User: The target is an S26 family signal peptidase from Actinomycetes: MIRLLGDLLRRRLLLVTVEGTSMTPTYSPGDRLLVRRVAFETLRRGDAVVLRSPGPEFPGEPRYLVKRAAALPGDPVPAGVPAPDPVVPDGRLAVLGDNTGGSADSRHMGLLSSAAVVGVVLRRMT

The starting antibody Fv, numbered sequentially along each chain, is: VH: EVKLHQSGAELVNPGASVKISCKAPGYTFTDDLIEWVKQRPGHGLEWIGEIIPDFDIINYNEKFKDKATFTADTSSNTAYMQLSSLTSDDSAVYYCAKERFDYWGQGTTVTVSS VL: DIELTQSPSSMYASLGERVTITCKASQDINRSLNWFQQKPGKSPKTLIYHADNLDDGVPSRFSGSGSGQDYSLIISSLEFEDMGIYYCLQTYSKPLTFGGGTKLELK

Modelled complex:
């Protein structure tokens, strides 16, 4: 685990496996995704992004999510996303799953911190 | 803006080989997904394949599997495509691209003549 | 292989006209479709990614739409610099495939 995490931190590219349905029909469980680590400032609206799950709890390893970056700083907050202001502030983003009825995302968690962003999906490897 | 620079035009005989280079300014080009594309005059665009140097992954379009060979040299930050056993059907403009096709090379024209 | 059929293959349009170019996939590609513009003597340039997202620096007169097998590129009011060839690309499944292109010329 520690050795594996160290390799992930040194690499610019990651291969990840989809385990949920929140991004169907775009990504299905078992799909392999090529992900590039990025700084938050390089994201574009509509990117599929890998995020660290908010609020790590005991016992366990960090969990990761794949969602669509629906709104970035300066964008309007999407419908159904709880937020104190109608515009996404600096350091925050709204994420939504492509599976409209089957995603736990910013509609449930609110705006996420930019610090949660790990990378952008470059491509599905199928 | 990242611009990709490709090697110059090639005029070659049938049966020969050519090696096209693709290089970006900076030092991070080969830690990315690199795409190769063919465009024939009056025809559309064809995906030849891709290379992911960090994982030693190469995916060829089956149509080009026996035609194209991808390599990358991380020390020179350069990607290469070799085309072998050239025929007139290989006369085309060849592009490299990266980052979901957001950055393209200027193209390399290959002309195969007898 | 997934085939992309663009329509029309070529067209003439007047300045200020609304232009619609279509791309039909042979199977559902789950909005994994990009649009490109290629001007004479130039490399292709991205306009739209993931069906309807405008790439940085692309004028707002361009838009994309569609889902499933049916996708469209729309130019709301044609300008002189919009002449060229437009291509769709699917990135849903390997091999990646381009549409046949649509040549847009001034009437």
């Amino acid at each position: 685990m520690i050795r594996l995490l160290g390799d992930l931190l040194r690499r610019r590219l990651l291969l990840v496996t989809v385990e949920g349905t929140s991004m169907t029909p775009t990504y299905s469980p078992g799909d392999r995704l090529l992900v590039r680590r990025v700084a938050f400032e390089t994201l574009r609206r509509g990117d599929a992004v890998v995020l660290r799950s908010p609020g790590p709890e005991f016992p366990g390893e960090p969990r990761y999510l794949v969602k669509r970056a629906a709104a970035l700083p300066g964008d309007p907050v999407p419908a159904g996303v709880p937020a104190p202001d109608p515009v996404v502030p600096d350091g925050r983003l709204a994420v939504l799953g492509d599976n409209t009825g089957g995603s736990a995302d910013s509609r449930h968690m609110g705006l996420l911190s930019s610090a949660a962003v790990v990378g952008v999906v470059l491509r599905r490897m199928t | 803006e990242v611009k990709l620079h490709q090697s110059g035009a090639e005029l070659v005989n049938p049966g020969a080989s050519v090696k096209i280079s693709c290089k970006a300014p900076g030092y991070t080009f080969t830690d990315d997904l690199i795409e190769w594309v063919k465009q024939r005059p009056g025809h559309g665009l064809e995906w030849i394949g891709e290379i992911i140097p960090d994982f030693d992954i190469i995916n060829y379009n089956e149509k080009f599997k026996d035609k194209a060979t991808f390599t990358a040299d991380t020390s020179s930050n350069t990607a290469y495509m070799q085309l072998s056993s050239l025929t007139s059907d290989d006369s085309a403009v060849y592009y490299c691209a990266k980052e979901r096709f957001d950055y393209w090379g200027q193209g390399t024209t290959v002309t195969v003549s007898s | 292989d997934i085939e992309l059929t663009q329509s029309p293959s070529s067209m003439y349009a007047s300045l200020g006209e609304r232009v619609t170019i279509t791309c039909k996939a042979s199977q559902d590609i789950n909005r994994s479709l990009n649009w490109f513009q290629q001007k004479p003597g130039k490399s292709p340039k991205t306009l739209i990614y993931h069906a309807d997202n405008l790439d940085d620096g692309v004028p707002s007169r361009f838009s994309g739409s569609g889902s499933g097998q049916d996708y469209s590129l729309i130019i709301s009011s044609l300008e002189f610099e919009d002449m060229g060839i437009y291509y769709c690309l699917q990135t849903y499944s390997k091999p990646l495939t381009f549409g046949g292109g649509t040549k847009l010329e001034l009437k």

Model: All structures and binding changes here are computational predictions, not laboratory measurements.

User: The first step is heavy-chain Leu33→His (CDR-H1) with Glu50→Lys (CDR-H2). Leu33 rests against target Leu34 and Arg123, and Glu50 forms a salt bridge with that arginine. Does this leave binding unchanged?

Model: No, predicted binding drops sharply, and no reliable pose emerges. Lysine probably repels Arg123, and histidine may suit the leucine poorly, but their effects can't be separated. The starting design remains the baseline.

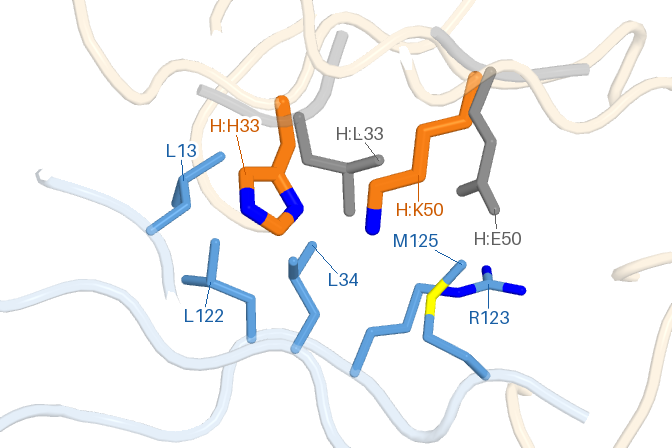
Heavy-chain Leu33→His and Glu50→Lys, overlaid on the earlier pose near target Leu34 and Arg123, with old side chains gray, new ones orange and the target blue. Dashes in these pictures mark polar contacts in a single prediction; only those that persist from model to model count as bonds in the text.

User: Next come heavy-chain Ile52→Gly and Pro53→Gly (CDR-H2), with light-chain Asn30→Phe (CDR-L1). Ile52 contacts target Leu34 and Met125, Pro53 has no stable partner, and Asn30 lies against target Pro25, hydrogen-bonding to its backbone. Does binding weaken or strengthen?

Model: It is predicted to strengthen, making this the baseline. Phe30 covers target Pro25 and Thr26, while the glycines only graze Leu13. The pose shifts: heavy-chain Asp56 pairs with target Arg11 and Ile57 meets Leu13 and Leu34, though Phe55 and Leu33 give up some packing. A more flexible loop and the new ring may both contribute.

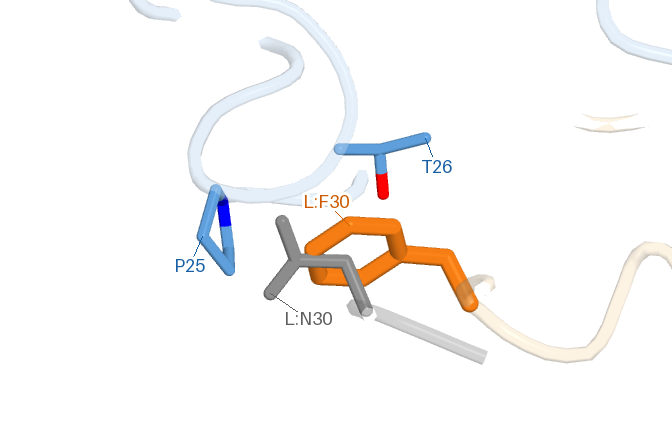
Light-chain Asn30→Phe beside target Pro25 and Thr26.

User: What is the expected outcome of heavy-chain Glu50→Ile with light-chain Thr91→Val and Tyr92→Ser (CDR-L3)? Glu50 pairs with target Arg123, and Thr91 brushes Leu122 and Arg123. Tyr92 lies against target Thr26, Tyr27 and Arg124, hydrogen-bonding to Thr26 and Arg124.

Model: Probably much diminished binding, so the baseline stays. Ile50 hardly reaches target Arg123, Val91 has no steady contact, and Ser92 keeps only a backbone bond to Arg124. The lost salt bridge is a plausible cause, though not an isolated one.

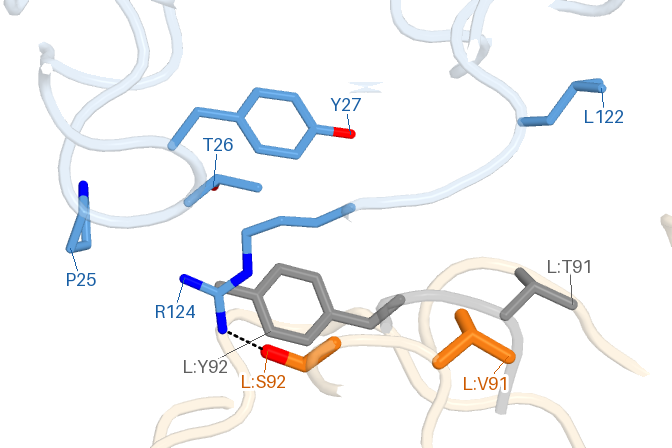
Light-chain Tyr92→Ser and Thr91→Val near target Thr26, Tyr27, Leu122 and Arg124.

User: Is binding impaired by heavy-chain Leu33→Glu with light-chain Asn53→Asp (CDR-L2)? Leu33 now sits against target Leu13, and Asn53 skims Arg45.

Model: Yes, severely in the prediction, leaving no dependable pose, and both edits are dropped. Although the target is rich in arginine, a charge beside its Leu13 may be costly to bury.

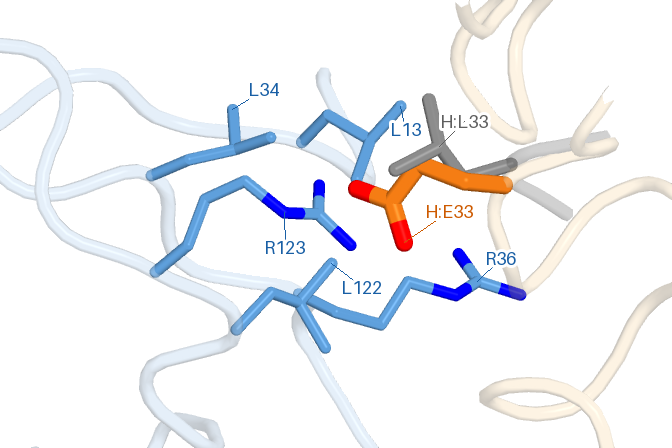
Heavy-chain Leu33→Glu, overlaid on the earlier pose near target Leu13, Leu34 and Arg36.

User: Do heavy-chain Asp54→Tyr (CDR-H2) and light-chain Tyr92→Gln and Leu96→Ile (CDR-L3) leave binding unchanged? Asp54 grazes target Arg12, Tyr92 spans Thr26, Tyr27 and Arg124, and Leu96 leans on Arg123.

Model: No, modelled binding goes down, and the baseline holds. Tyr54 finds no stable partner, while Ile96 still meets target Arg123. Gln92 keeps the bonds to the target backbone but loses the ring's packing, and light-chain Ser93 slips off Arg124. No single edit can be blamed.

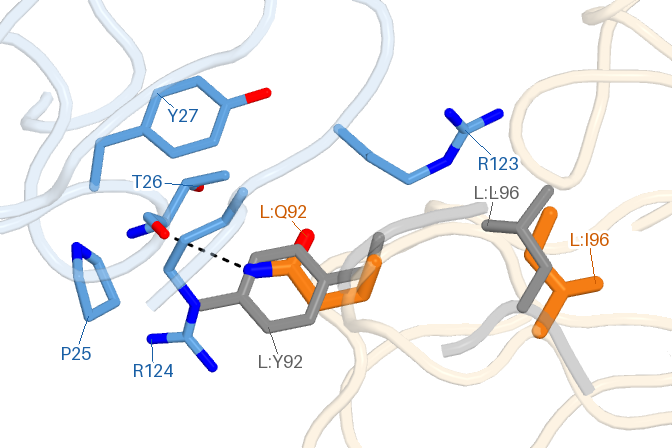
Light-chain Tyr92→Gln and Leu96→Ile near target Thr26, Tyr27, Arg123 and Arg124.

User: In CDR-H1, heavy-chain Asp31 forms a salt bridge with target Arg12, and Asp32 with Arg36. Do Asp31→Lys and Asp32→Glu weaken or strengthen binding?

Model: They weaken predicted binding and aren't kept. Lys31 makes only glancing contact with those arginines, and Glu32 touches Arg36 without a salt bridge. Both the sign and the reach of the charges probably matter.

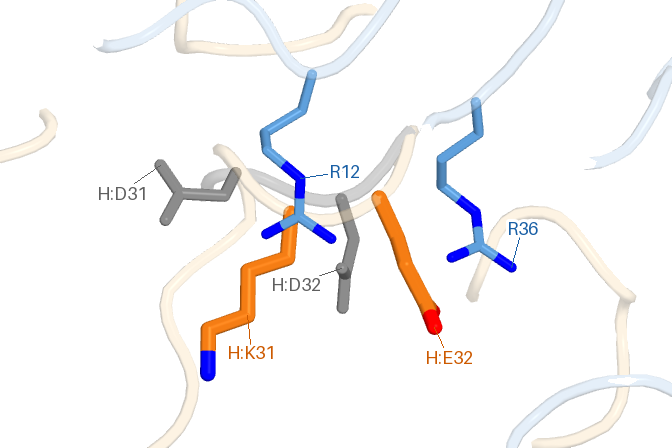
Heavy-chain Asp31→Lys and Asp32→Glu beside target Arg12 and Arg36.

User: What should we expect from heavy-chain Gly53→Ser and Arg100→Phe (CDR-H3)? Gly53 brushes target Leu13, while Arg100 pairs with Asp47 but lies against the like-charged Arg44.

Model: Probably unchanged binding, so the baseline stands. In a different pose, Phe100 settles against target Leu34, Leu122 and Arg123, and Ser53 has no lasting contact. New packing and relief from repulsion may offset the lost salt bridge.

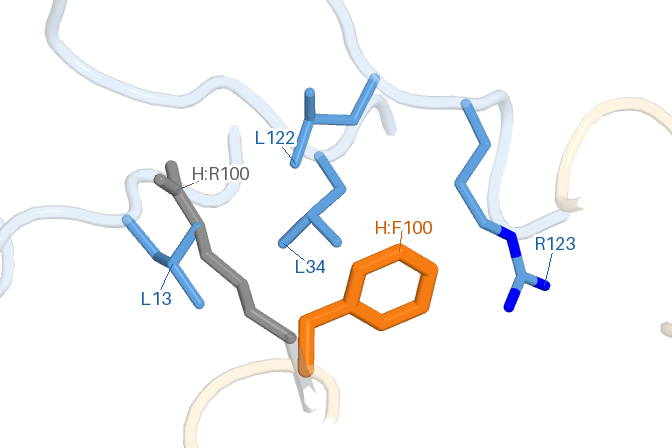
Heavy-chain Arg100→Phe near target Leu34, Leu122 and Arg123, with the old binder overlaid on the new pose.

User: Heavy-chain Glu99, in CDR-H3, lies against target Arg36 and forms a salt bridge with it. Is binding impaired by Glu99→Tyr?

Model: Not at all; predicted binding is enhanced, and this becomes the baseline. Tyr99 contacts both target Arg36 and Leu122. Heavy-chain Tyr27 gains a hydrogen bond to Arg36, and Asp32 settles against target Arg12. A broad ring seems to suit this mixed charged and nonpolar surface.

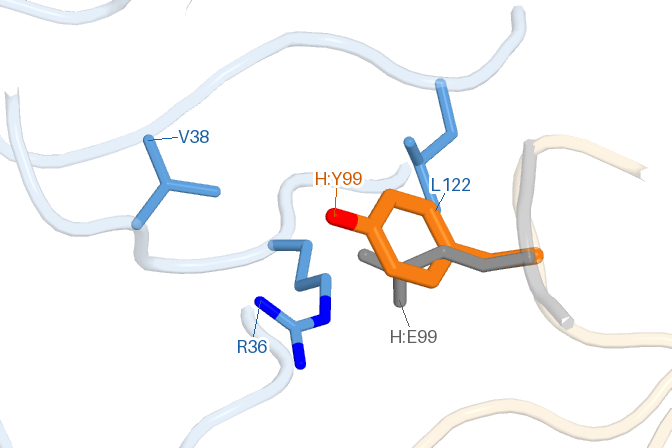
Heavy-chain Glu99→Tyr near target Arg36, Val38 and Leu122.

User: Does heavy-chain Tyr99→His, changing the ring that meets target Arg36 and Leu122, leave binding unchanged?

Model: No, computed binding falls, so tyrosine stays. His99 touches the same residues, but heavy-chain Asp32 loses its packing against target Arg12. The smaller, more polar ring may fill the site less well.

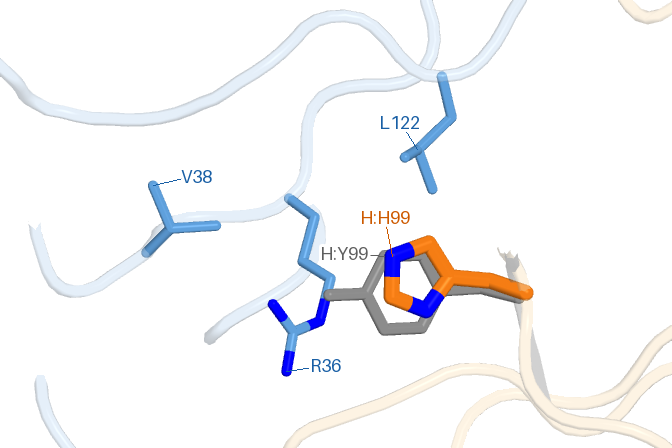
Heavy-chain Tyr99→His near target Arg36, Val38 and Leu122.

User: Do heavy-chain Tyr27→Asp (CDR-H1) and light-chain Tyr92→Trp weaken or strengthen binding? The former tyrosine hydrogen-bonds to target Arg36, and the latter covers target Thr26, Tyr27 and Arg124.

Model: They weaken it greatly in the prediction and are discarded. Asp27 makes no steady contact, perhaps being too short to reach target Arg36. Trp92 keeps the backbone bonds and rests on Arg124, but no longer covers target Thr26 and Tyr27. Either edit could be responsible.

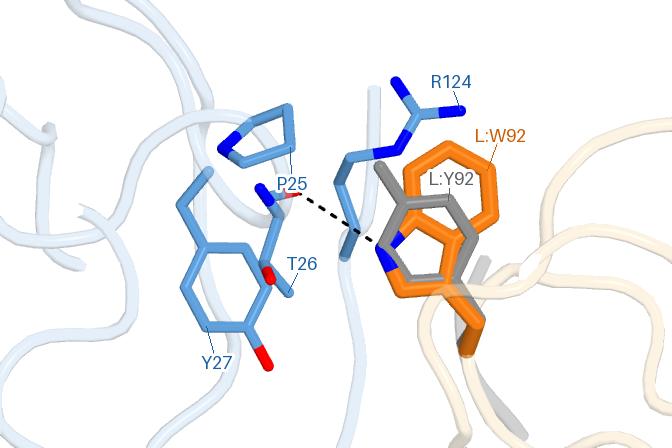
Light-chain Tyr92→Trp near target Pro25, Thr26, Tyr27 and Arg124.

User: What is the expected outcome of heavy-chain Leu33→His with light-chain Phe30→Leu? Leu33 contacts target Leu13, and Phe30 covers Pro25 and Thr26.

Model: Probably far weaker binding, with no trustworthy pose, so the baseline is kept. Each polar replacement of Leu33 has fared this way, suggesting a need for a hydrophobic side chain, though each came with another edit.

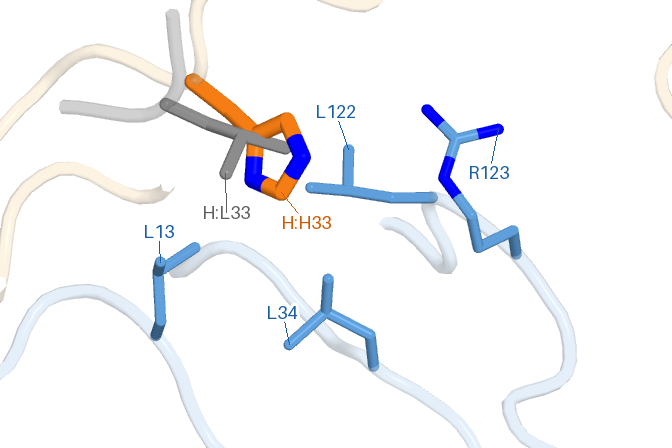
Heavy-chain Leu33→His near target Leu13, Leu34, Leu122 and Arg123.

User: Is binding impaired by heavy-chain Glu35→Ile (CDR-H1) with light-chain Lys94→Val (CDR-L3)? Glu35 forms a salt bridge with target Arg123, while Lys94 touches Met125 and bonds backbone to backbone with Arg124.

Model: No, predicted binding improves, and both edits join the baseline. Val94 keeps the backbone bond and nestles against target Arg123 and Met125. Ile35 only grazes Arg123, and heavy-chain Leu33 regains target Leu34. Removing a positive charge near the arginines may help, while heavy-chain Glu50 still pairs with Arg123, but neither edit is tested alone.

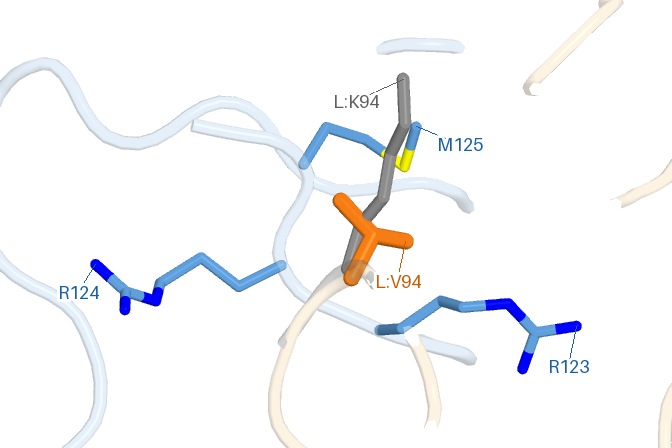
Light-chain Lys94→Val beside target Arg123, Arg124 and Met125.

User: Does light-chain Tyr92→Leu leave binding unchanged? The tyrosine still lies against target Thr26, Tyr27 and Arg124, bonding to the backbones of Thr26 and Arg124.

Model: Yes, predicted binding is about the same, and the baseline keeps tyrosine. Leu92 retains only the backbone bond with target Arg124, and light-chain Ser93 loses its hydrogen bond there. The ring thus seems dispensable here, which cautions against blaming earlier losses on this position alone.

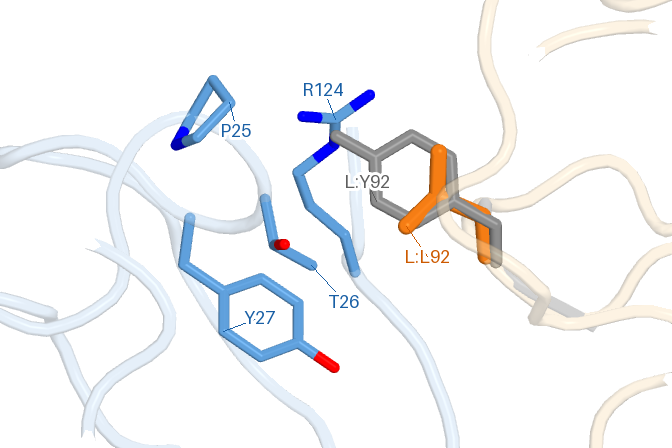
Light-chain Tyr92→Leu near target Pro25, Thr26, Tyr27 and Arg124.

User: Do heavy-chain Asp32→Phe and Asp56→Asn (CDR-H2), with light-chain framework Tyr49→Asn, weaken or strengthen binding? Asp32 pairs with target Arg12 and Arg36, Asp56 pairs with Arg11, and Tyr49 rests on Arg44.

Model: Modelled binding weakens, so none is retained. Asn49 still meets target Arg44, but Phe32 and Asn56 merely brush Arg36 and Arg11. Heavy-chain Tyr27 and Thr28 also lose their hydrogen bonds to the target. Removing acids from this basic patch is the likely cost.

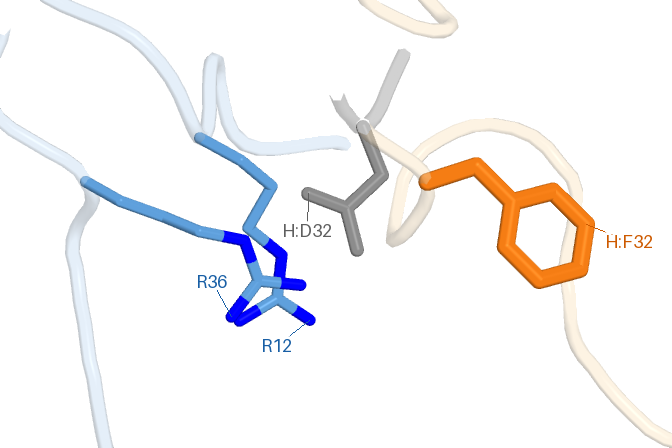
Heavy-chain Asp32→Phe beside target Arg12 and Arg36.

User: What is the expected outcome of heavy-chain Asp31→Arg with light-chain Leu96→Gln? Asp31 pairs with target Arg12, and Leu96 leans on Arg123.

Model: Probably greatly diminished binding, and the baseline stays. Both new residues touch the same partners, but the salt bridge disappears, as do heavy-chain Tyr27's bonds to target Arg12 and Arg36. As with lysine at 31, charge repulsion is a likely factor, though Gln96 may contribute.

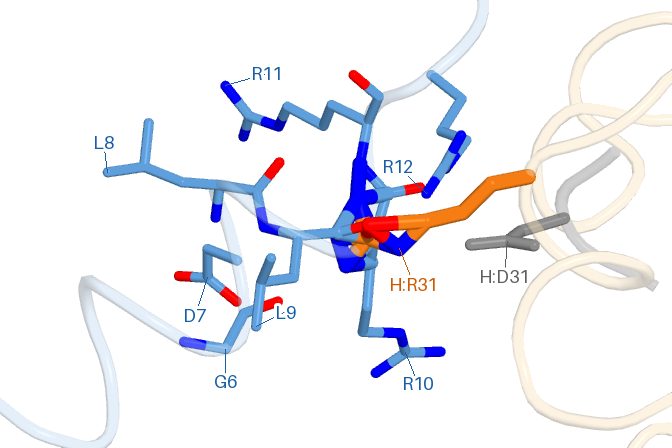
Heavy-chain Asp31→Arg beside the target stretch from Gly6 to Arg12.

User: Is binding impaired by heavy-chain Tyr99→Glu, restoring the original residue where the ring meets target Arg36 and Leu122?

Model: Yes, it is predicted to be impaired, so Tyr99 remains. Glu99 touches both residues, pairs with Arg36 and adds a backbone bond to target Arg123, yet heavy-chain Tyr27 and Thr28 lose their hydrogen bonds to the target. Tyrosine may help partly by supporting neighboring CDR-H1 contacts.

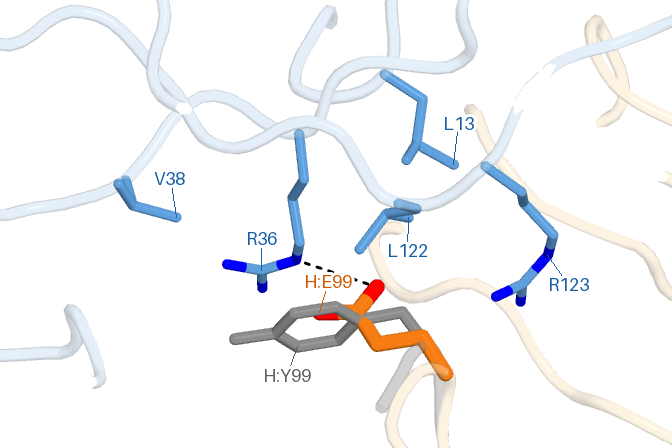
Heavy-chain Tyr99→Glu near target Arg36, Leu122 and Arg123.

User: Which design is best overall, and what does this target want?

Model: The best carries heavy-chain Glu35→Ile, Ile52→Gly, Pro53→Gly and Glu99→Tyr, with light-chain Asn30→Phe and Lys94→Val. Its interface is confidently modelled, and its predicted binding is far better than at the start: VH: EVKLHQSGAELVNPGASVKISCKAPGYTFTDDLIIWVKQRPGHGLEWIGEIGGDFDIINYNEKFKDKATFTADTSSNTAYMQLSSLTSDDSAVYYCAKYRFDYWGQGTTVTVSS VL: DIELTQSPSSMYASLGERVTITCKASQDIFRSLNWFQQKPGKSPKTLIYHADNLDDGVPSRFSGSGSGQDYSLIISSLEFEDMGIYYCLQTYSVPLTFGGGTKLELK

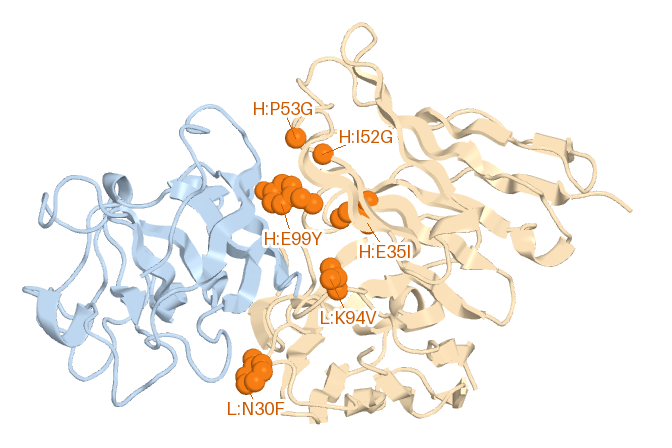
The final complex, with the target pale blue, the binder pale orange and side chains that differ from the start as orange spheres.

The predictions favor acids at heavy-chain 31, 32, 50 and 56, facing target Arg12, Arg36, Arg123 and Arg11, with heavy-chain Tyr27 hydrogen-bonding to Arg12 and Arg36. They also favor hydrophobic side chains at heavy-chain 33 and 57 against target Leu13 and Leu34, at light-chain 30 against Pro25, and at light-chain 94 and 96 along Arg123. Light-chain 92 and 94 hold target Arg124 through their backbones, and 92 tolerates leucine.

The clearest single preference is tyrosine over glutamate or histidine at heavy-chain 99, showing that a salt bridge isn't always the best way to meet an arginine. Mostly on the evidence of combined edits, the predictions argue against positive charges at heavy-chain 31 or 50, polar residues at heavy-chain 33, and stripping the acids that face target Arg11 and Arg12.